Engineer: The target is a bacterial PIN domain-containing protein, and the site mixes nonpolar side chains with acidic ones and exposed backbone. How does an antibody Fv cover the greasy parts while giving the polar groups partners to replace water?

The target sequence is: MSIKYLLDTHTWVWWNMRPQNLSRKVTKLMENEDRYDELLLSAISPWEFSKLLEKGKIGISCNPEDWINTALEMPKLRFVHLTPIIAYRSTALPKPFHDDPADQIIVATAREENATILTKDKRILGYQYVQSLW

The starting heavy and light variable domains are: VH: QVQLVQSGSELKKPGASVKVSCKASEYRSKDYIINWVKQAPGQGFEWMGWIRSRNLKITYAQGFTGRFVFSLDTSVSTAYLQISSLKAEDTATYYCANRSLVGLKYWGQGTTVTVSS VL: DVVMTQTPPSLPVNPGEPASISCRSSQSLEYLNGNSALHWYLQKPGQSPQLLIYKVSNQLSGVPDRFSGSGSGTDFTLKISWVEAEDVGVYFCSQGMPTSPTFGGGTKLEIK

Analyst: With residues numbered sequentially along each chain, heavy CDR3 covers the nonpolar surface around target Trp15 and Pro75, while heavy-chain arginines meet acids and backbone. Every structure and effect on binding described here comes from computation rather than measurement.

Engineer: Take threonine in place of light Lys55, with serine in place of light Leu60.

Analyst: Both sit in CDR2. The lysine packs against target Trp15 and Pro19 and hydrogen-bonds to that tryptophan's backbone, while the leucine rests on target Glu31. The pair is expected to leave affinity about the same, so it is not kept. Neither new residue makes a lasting contact, which suggests the old ones contribute little overall.

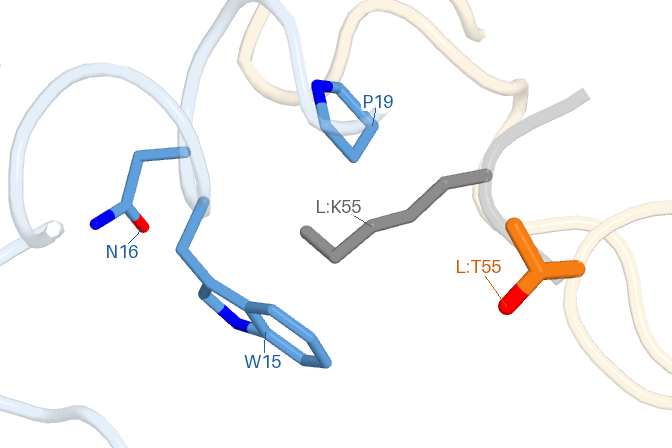
Threonine (orange) in place of light Lys55 (gray), with target Trp15, Asn16 and Pro19 in blue. Each close-up shows one of several predicted models, with close polar atoms joined by dashes; the text follows the consensus of the predictions, so the two can differ.

Engineer: What about proline in place of heavy Asp31 and valine in place of light Asn33?

Analyst: Of these CDR1 residues, the aspartate grazes target Lys76 and Leu77, and the asparagine has no steady partner. This variant is expected to reduce affinity. Valine reaches target Asn16, Trp67, Thr70 and Ala71, but heavy Arg28 and Arg52 lose some bonding to target backbone. Proline may distort its loop, though the edits cannot be judged separately.

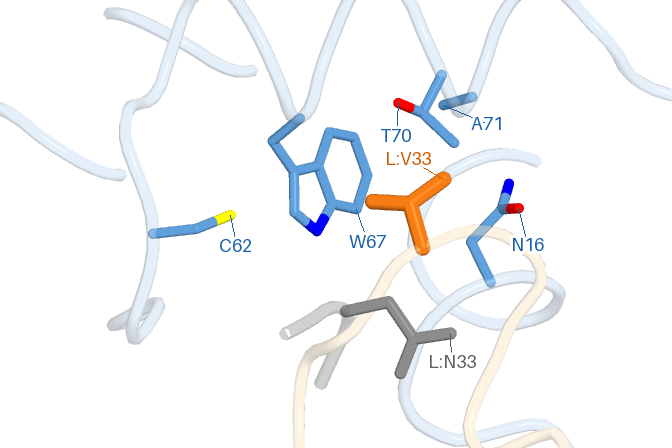
Valine in place of light Asn33, with target Asn16, Trp67, Thr70 and Ala71.

Engineer: And tyrosine in place of heavy Ser29?

Analyst: This CDR1 serine only brushes target Asp37 and Lys76. Predicted affinity hardly moves. The ring lies against target Glu33 and Lys76, but neighbouring heavy Arg28 gives up contacts, perhaps cancelling any gain.

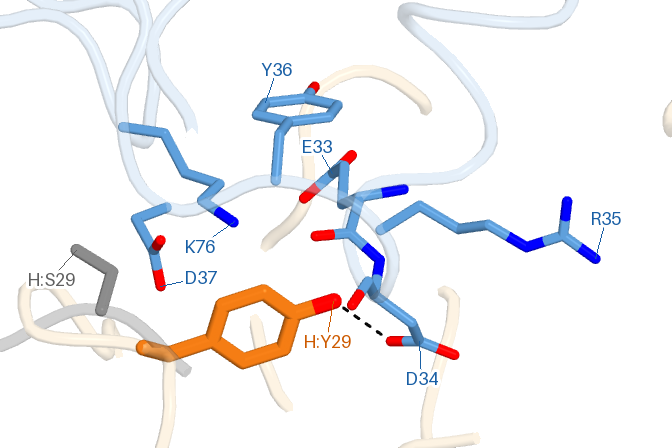
Tyrosine in place of heavy Ser29, with target Glu33, Asp37 and Lys76.

Engineer: What does serine in place of heavy Leu101 do?

Analyst: That CDR3 leucine nestles among target Trp15, Met30, Leu39, Met74 and Pro75. The edit is expected to reduce affinity. Serine still touches the tryptophan and hydrogen-bonds to target Glu33 and the Met30 backbone, but these bonds probably cannot repay the lost hydrophobic packing.

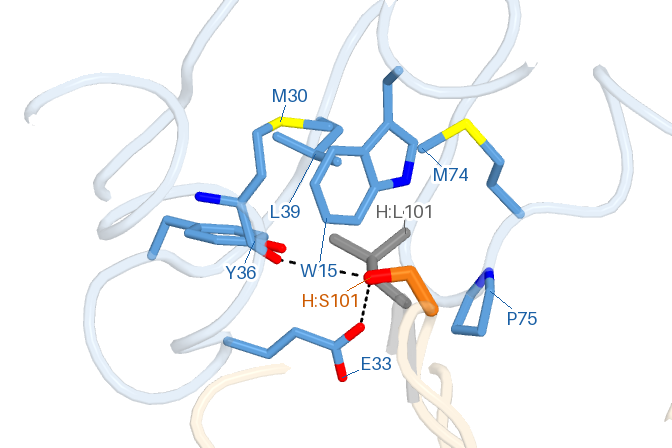
Serine in place of heavy Leu101, with target Trp15, Met30, Glu33 and Met74.

Engineer: How about glutamine in place of light Leu60?

Analyst: This is again the leucine against target Glu31, and affinity is expected to hold steady. Glutamine finds no stable partner, and heavy Lys105 and light Ser61 lose their hydrogen bonds to that glutamate. As in the earlier variant with serine here, these contacts seem dispensable.

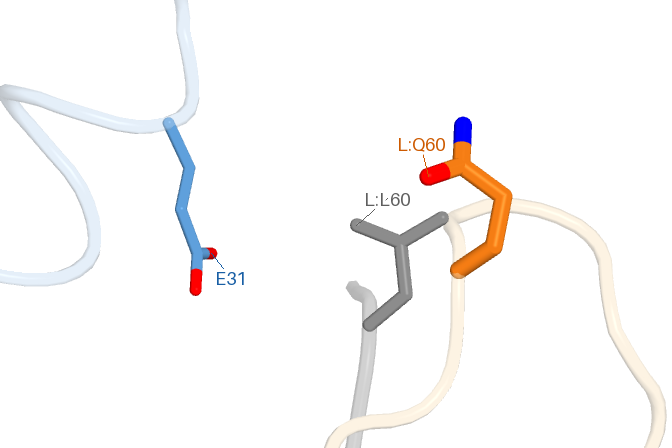
Glutamine in place of light Leu60, with target Glu31.

Engineer: Consider alanine in place of heavy Arg28, plus valine in place of heavy Ser29.

Analyst: The arginine forms a salt bridge with target Asp37 and hydrogen-bonds to the backbone of target Asp34 and Tyr36, while the serine makes only glancing contact. No real change in affinity is expected, so the starting design remains the current lead. Neither replacement holds the target, although light Ser36 now meets target Pro19. The arginine's bonds may barely outweigh the cost of shedding water.

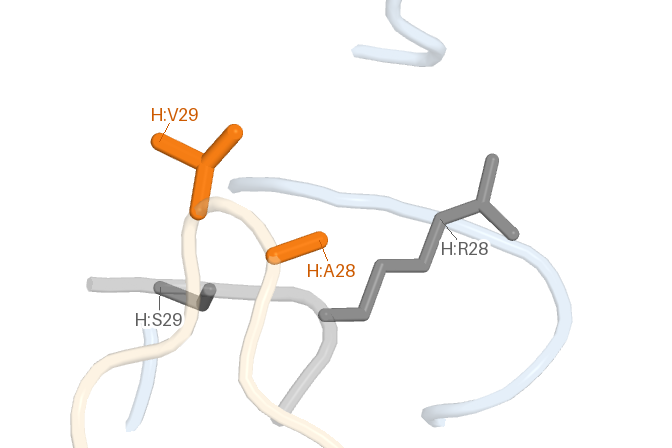
Alanine and valine in place of heavy Arg28 and Ser29, with the old binder laid onto the new pose.

Engineer: What of methionine in place of light Leu32 and tyrosine in place of light Asn33?

Analyst: In light CDR1, the leucine skims target Cys62 and the asparagine is unengaged. Together the edits are expected to enhance affinity, and this variant becomes the current lead. Tyrosine packs against target Trp67 and Thr70 and hydrogen-bonds to the latter, while methionine just grazes target Ser61. Light Tyr31 and Gln59 also gain backbone hydrogen bonds. The aromatic packing is a plausible cause, but neither edit appears alone.

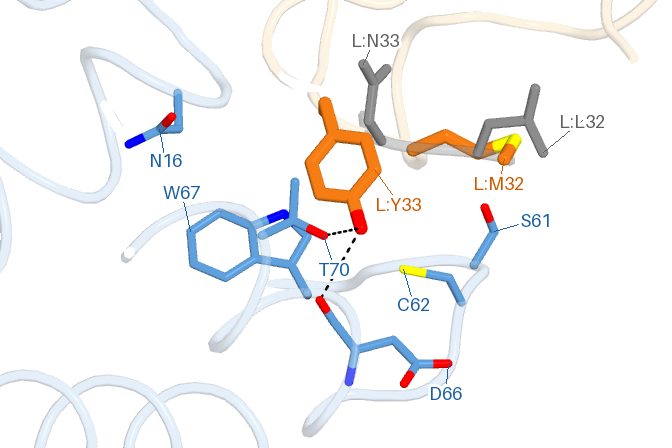
Methionine and tyrosine in place of light Leu32 and Asn33, with target Ser61, Cys62, Trp67 and Thr70.

Engineer: And arginine in place of heavy Val102?

Analyst: This CDR3 valine lies against target Trp15 and Glu31. Relative to the current lead, the edit is expected to reduce affinity. Arginine bonds to the glutamate's backbone but leaves the tryptophan, and heavy Leu101 loses target Met74. A long, charged side chain probably unsettles the loop's nonpolar fit.

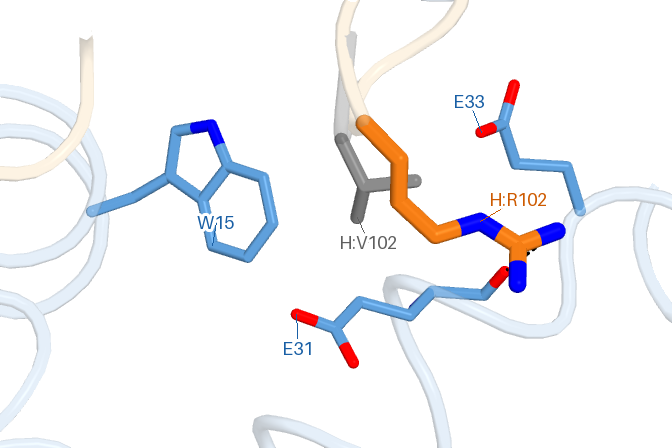
Arginine in place of heavy Val102, with target Trp15, Glu31 and Glu33.

Engineer: What about arginine in place of heavy Ser100?

Analyst: The serine, in the same loop, scarcely reaches target Glu33 and Pro75. This edit is expected to enhance affinity and joins the current lead. Arginine packs along target Glu33 and forms a salt bridge with target Asp34. Its reach and charge likely suit this acidic stretch, even though heavy Gln1 and Tyr106 lose their bonds to that aspartate.

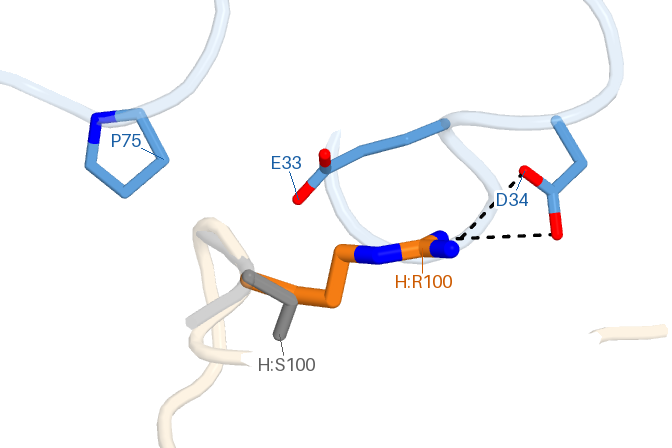
Arginine in place of heavy Ser100, with target Glu33, Asp34 and Pro75.

Engineer: How does phenylalanine in place of heavy Arg52 fare?

Analyst: That CDR2 arginine hydrogen-bonds to the backbone of target Glu73 and Met74. Replacing it is expected to reduce affinity sharply. Phenylalanine merely brushes target Pro75, and its inability to donate side-chain hydrogen bonds is the likely problem.

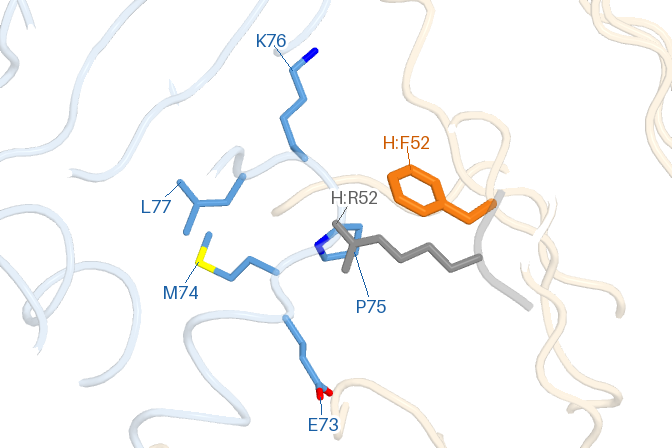
Phenylalanine in place of heavy Arg52, with target Glu73, Met74 and Pro75.

Engineer: And tryptophan in place of heavy Leu101?

Analyst: The leucine still occupies the nonpolar patch, its backbone now bonded to target Glu33. This variant is expected to reduce affinity greatly. No reliable bound arrangement emerges, so new contacts cannot be described. The ring may simply be too large.

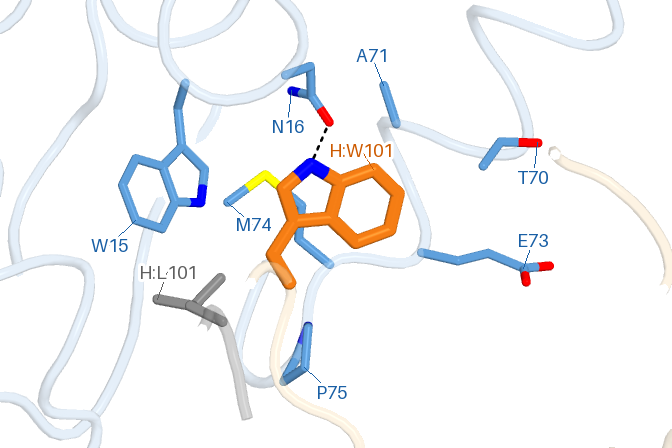
Tryptophan in place of heavy Leu101, with target Trp15, Met74 and Pro75.

Engineer: Take glutamate in place of heavy Asp31, with tyrosine in place of light Asn35.

Analyst: The aspartate lightly touches target Lys76 and Leu77, and the CDR1 asparagine bonds through its backbone to target Asn16. The pair is expected to reduce affinity. Glutamate grazes the lysine, and tyrosine adds packing against target Asn16, but heavy Arg28 and light Tyr31 lose bonds to target backbone. Other contacts form, leaving the cause unclear.

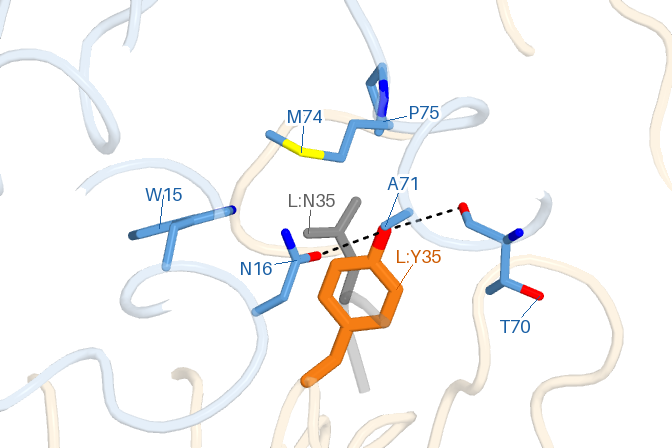
Tyrosine in place of light Asn35, with target Trp15, Asn16 and Thr70.

Engineer: What happens with proline in place of heavy Val102?

Analyst: The valine still sits against target Trp15 and Glu31. Proline is expected to reduce affinity severely, and its placement on the target is uncertain. It restricts the backbone and removes an amide hydrogen, so the loop may lose its binding shape.

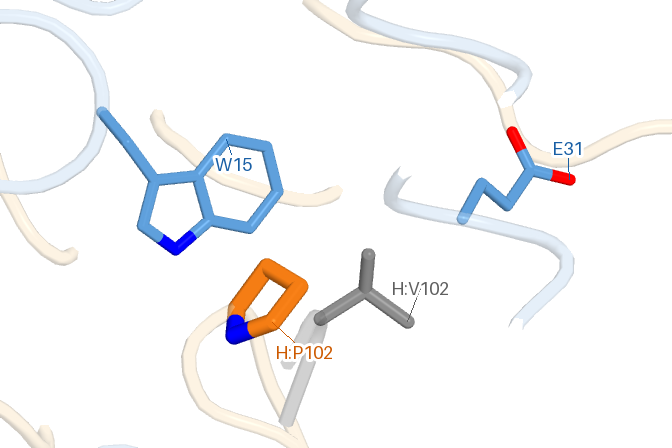
Proline in place of heavy Val102, laid onto the earlier design's pose, with target Trp15 and Glu31.

Engineer: And serine in place of light Tyr31?

Analyst: This CDR1 tyrosine touches target Gly59 and bonds through its backbone to target Ser61. Expected affinity is essentially unchanged, so tyrosine stays. Serine preserves the backbone bonds, suggesting that the ring matters little.

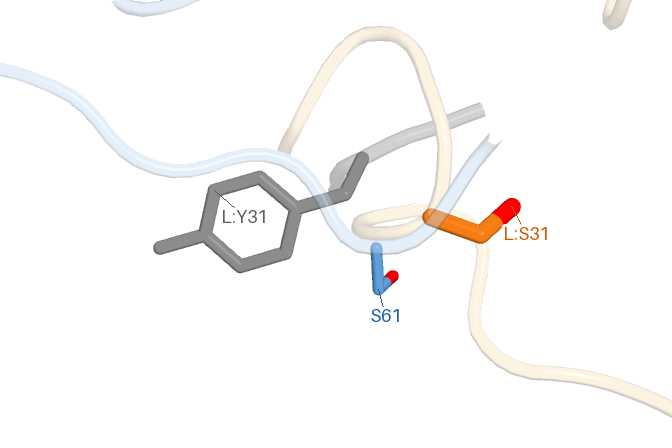
Serine in place of light Tyr31, with target Ser61 and the old binder laid onto the new pose.

Engineer: What about leucine in place of heavy Arg28 and isoleucine in place of light Tyr54?

Analyst: The arginine runs along target Asp34 through Asp37. The framework tyrosine packs against target Thr27 and Glu31, hydrogen-bonding to the latter. These edits are expected to reduce affinity substantially. Leucine has no steady contact, isoleucine hardly reaches the glutamate, and the binder shifts, losing some heavy CDR3 contacts. Since an earlier variant tolerates losing the arginine, suspicion falls on the tyrosine edit, though it is not isolated.

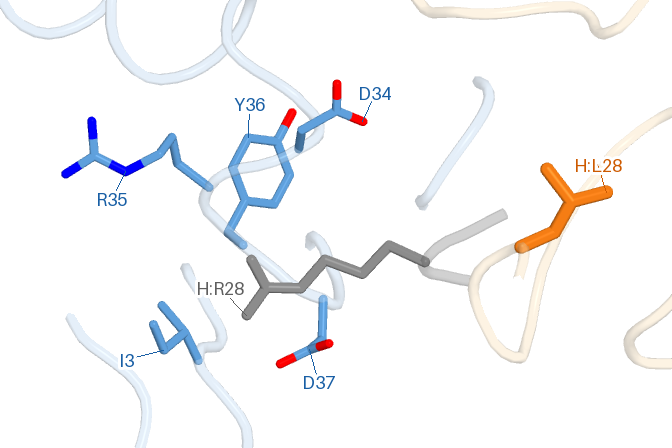
Leucine in place of heavy Arg28, with target Asp34, Arg35, Tyr36 and Asp37.

Engineer: Which design comes out best overall?

Analyst: The one carrying light Met32, light Tyr33 and heavy Arg100, which together are expected to enhance affinity greatly over the start.

Its sequence is: VH: QVQLVQSGSELKKPGASVKVSCKASEYRSKDYIINWVKQAPGQGFEWMGWIRSRNLKITYAQGFTGRFVFSLDTSVSTAYLQISSLKAEDTATYYCANRRLVGLKYWGQGTTVTVSS VL: DVVMTQTPPSLPVNPGEPASISCRSSQSLEYMYGNSALHWYLQKPGQSPQLLIYKVSNQLSGVPDRFSGSGSGTDFTLKISWVEAEDVGVYFCSQGMPTSPTFGGGTKLEIK

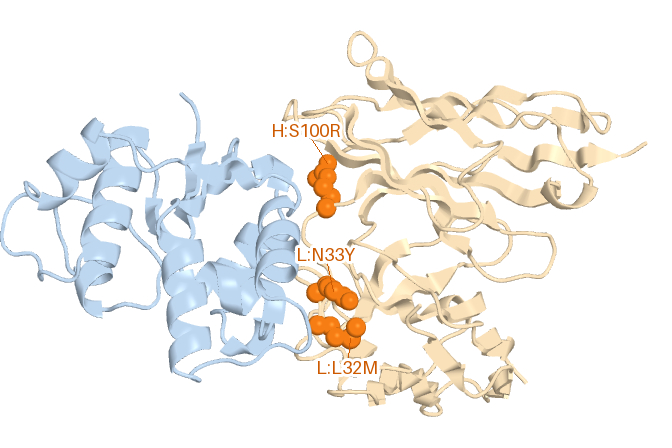
The whole final complex, with the target pale blue, the binder pale orange and side chains that differ from the start as orange spheres.

Engineer: So what does this target want from a binder?

Analyst: The predictions favor a medium-sized hydrophobic side chain at heavy 101 and a compact one at heavy 102, both against target Trp15. Around them, they favor arginine at heavy 100 for target Asp34 and at heavy 52 for target backbone. Paired edits support light Met32 with Tyr33 near target Thr70, and more tentatively keeping light Tyr54 and heavy Asp31. Light 31, 55 and 60 and heavy 29 appear tolerant. The choices to avoid are serine or tryptophan at heavy 101, arginine or proline at heavy 102, and phenylalanine at heavy 52.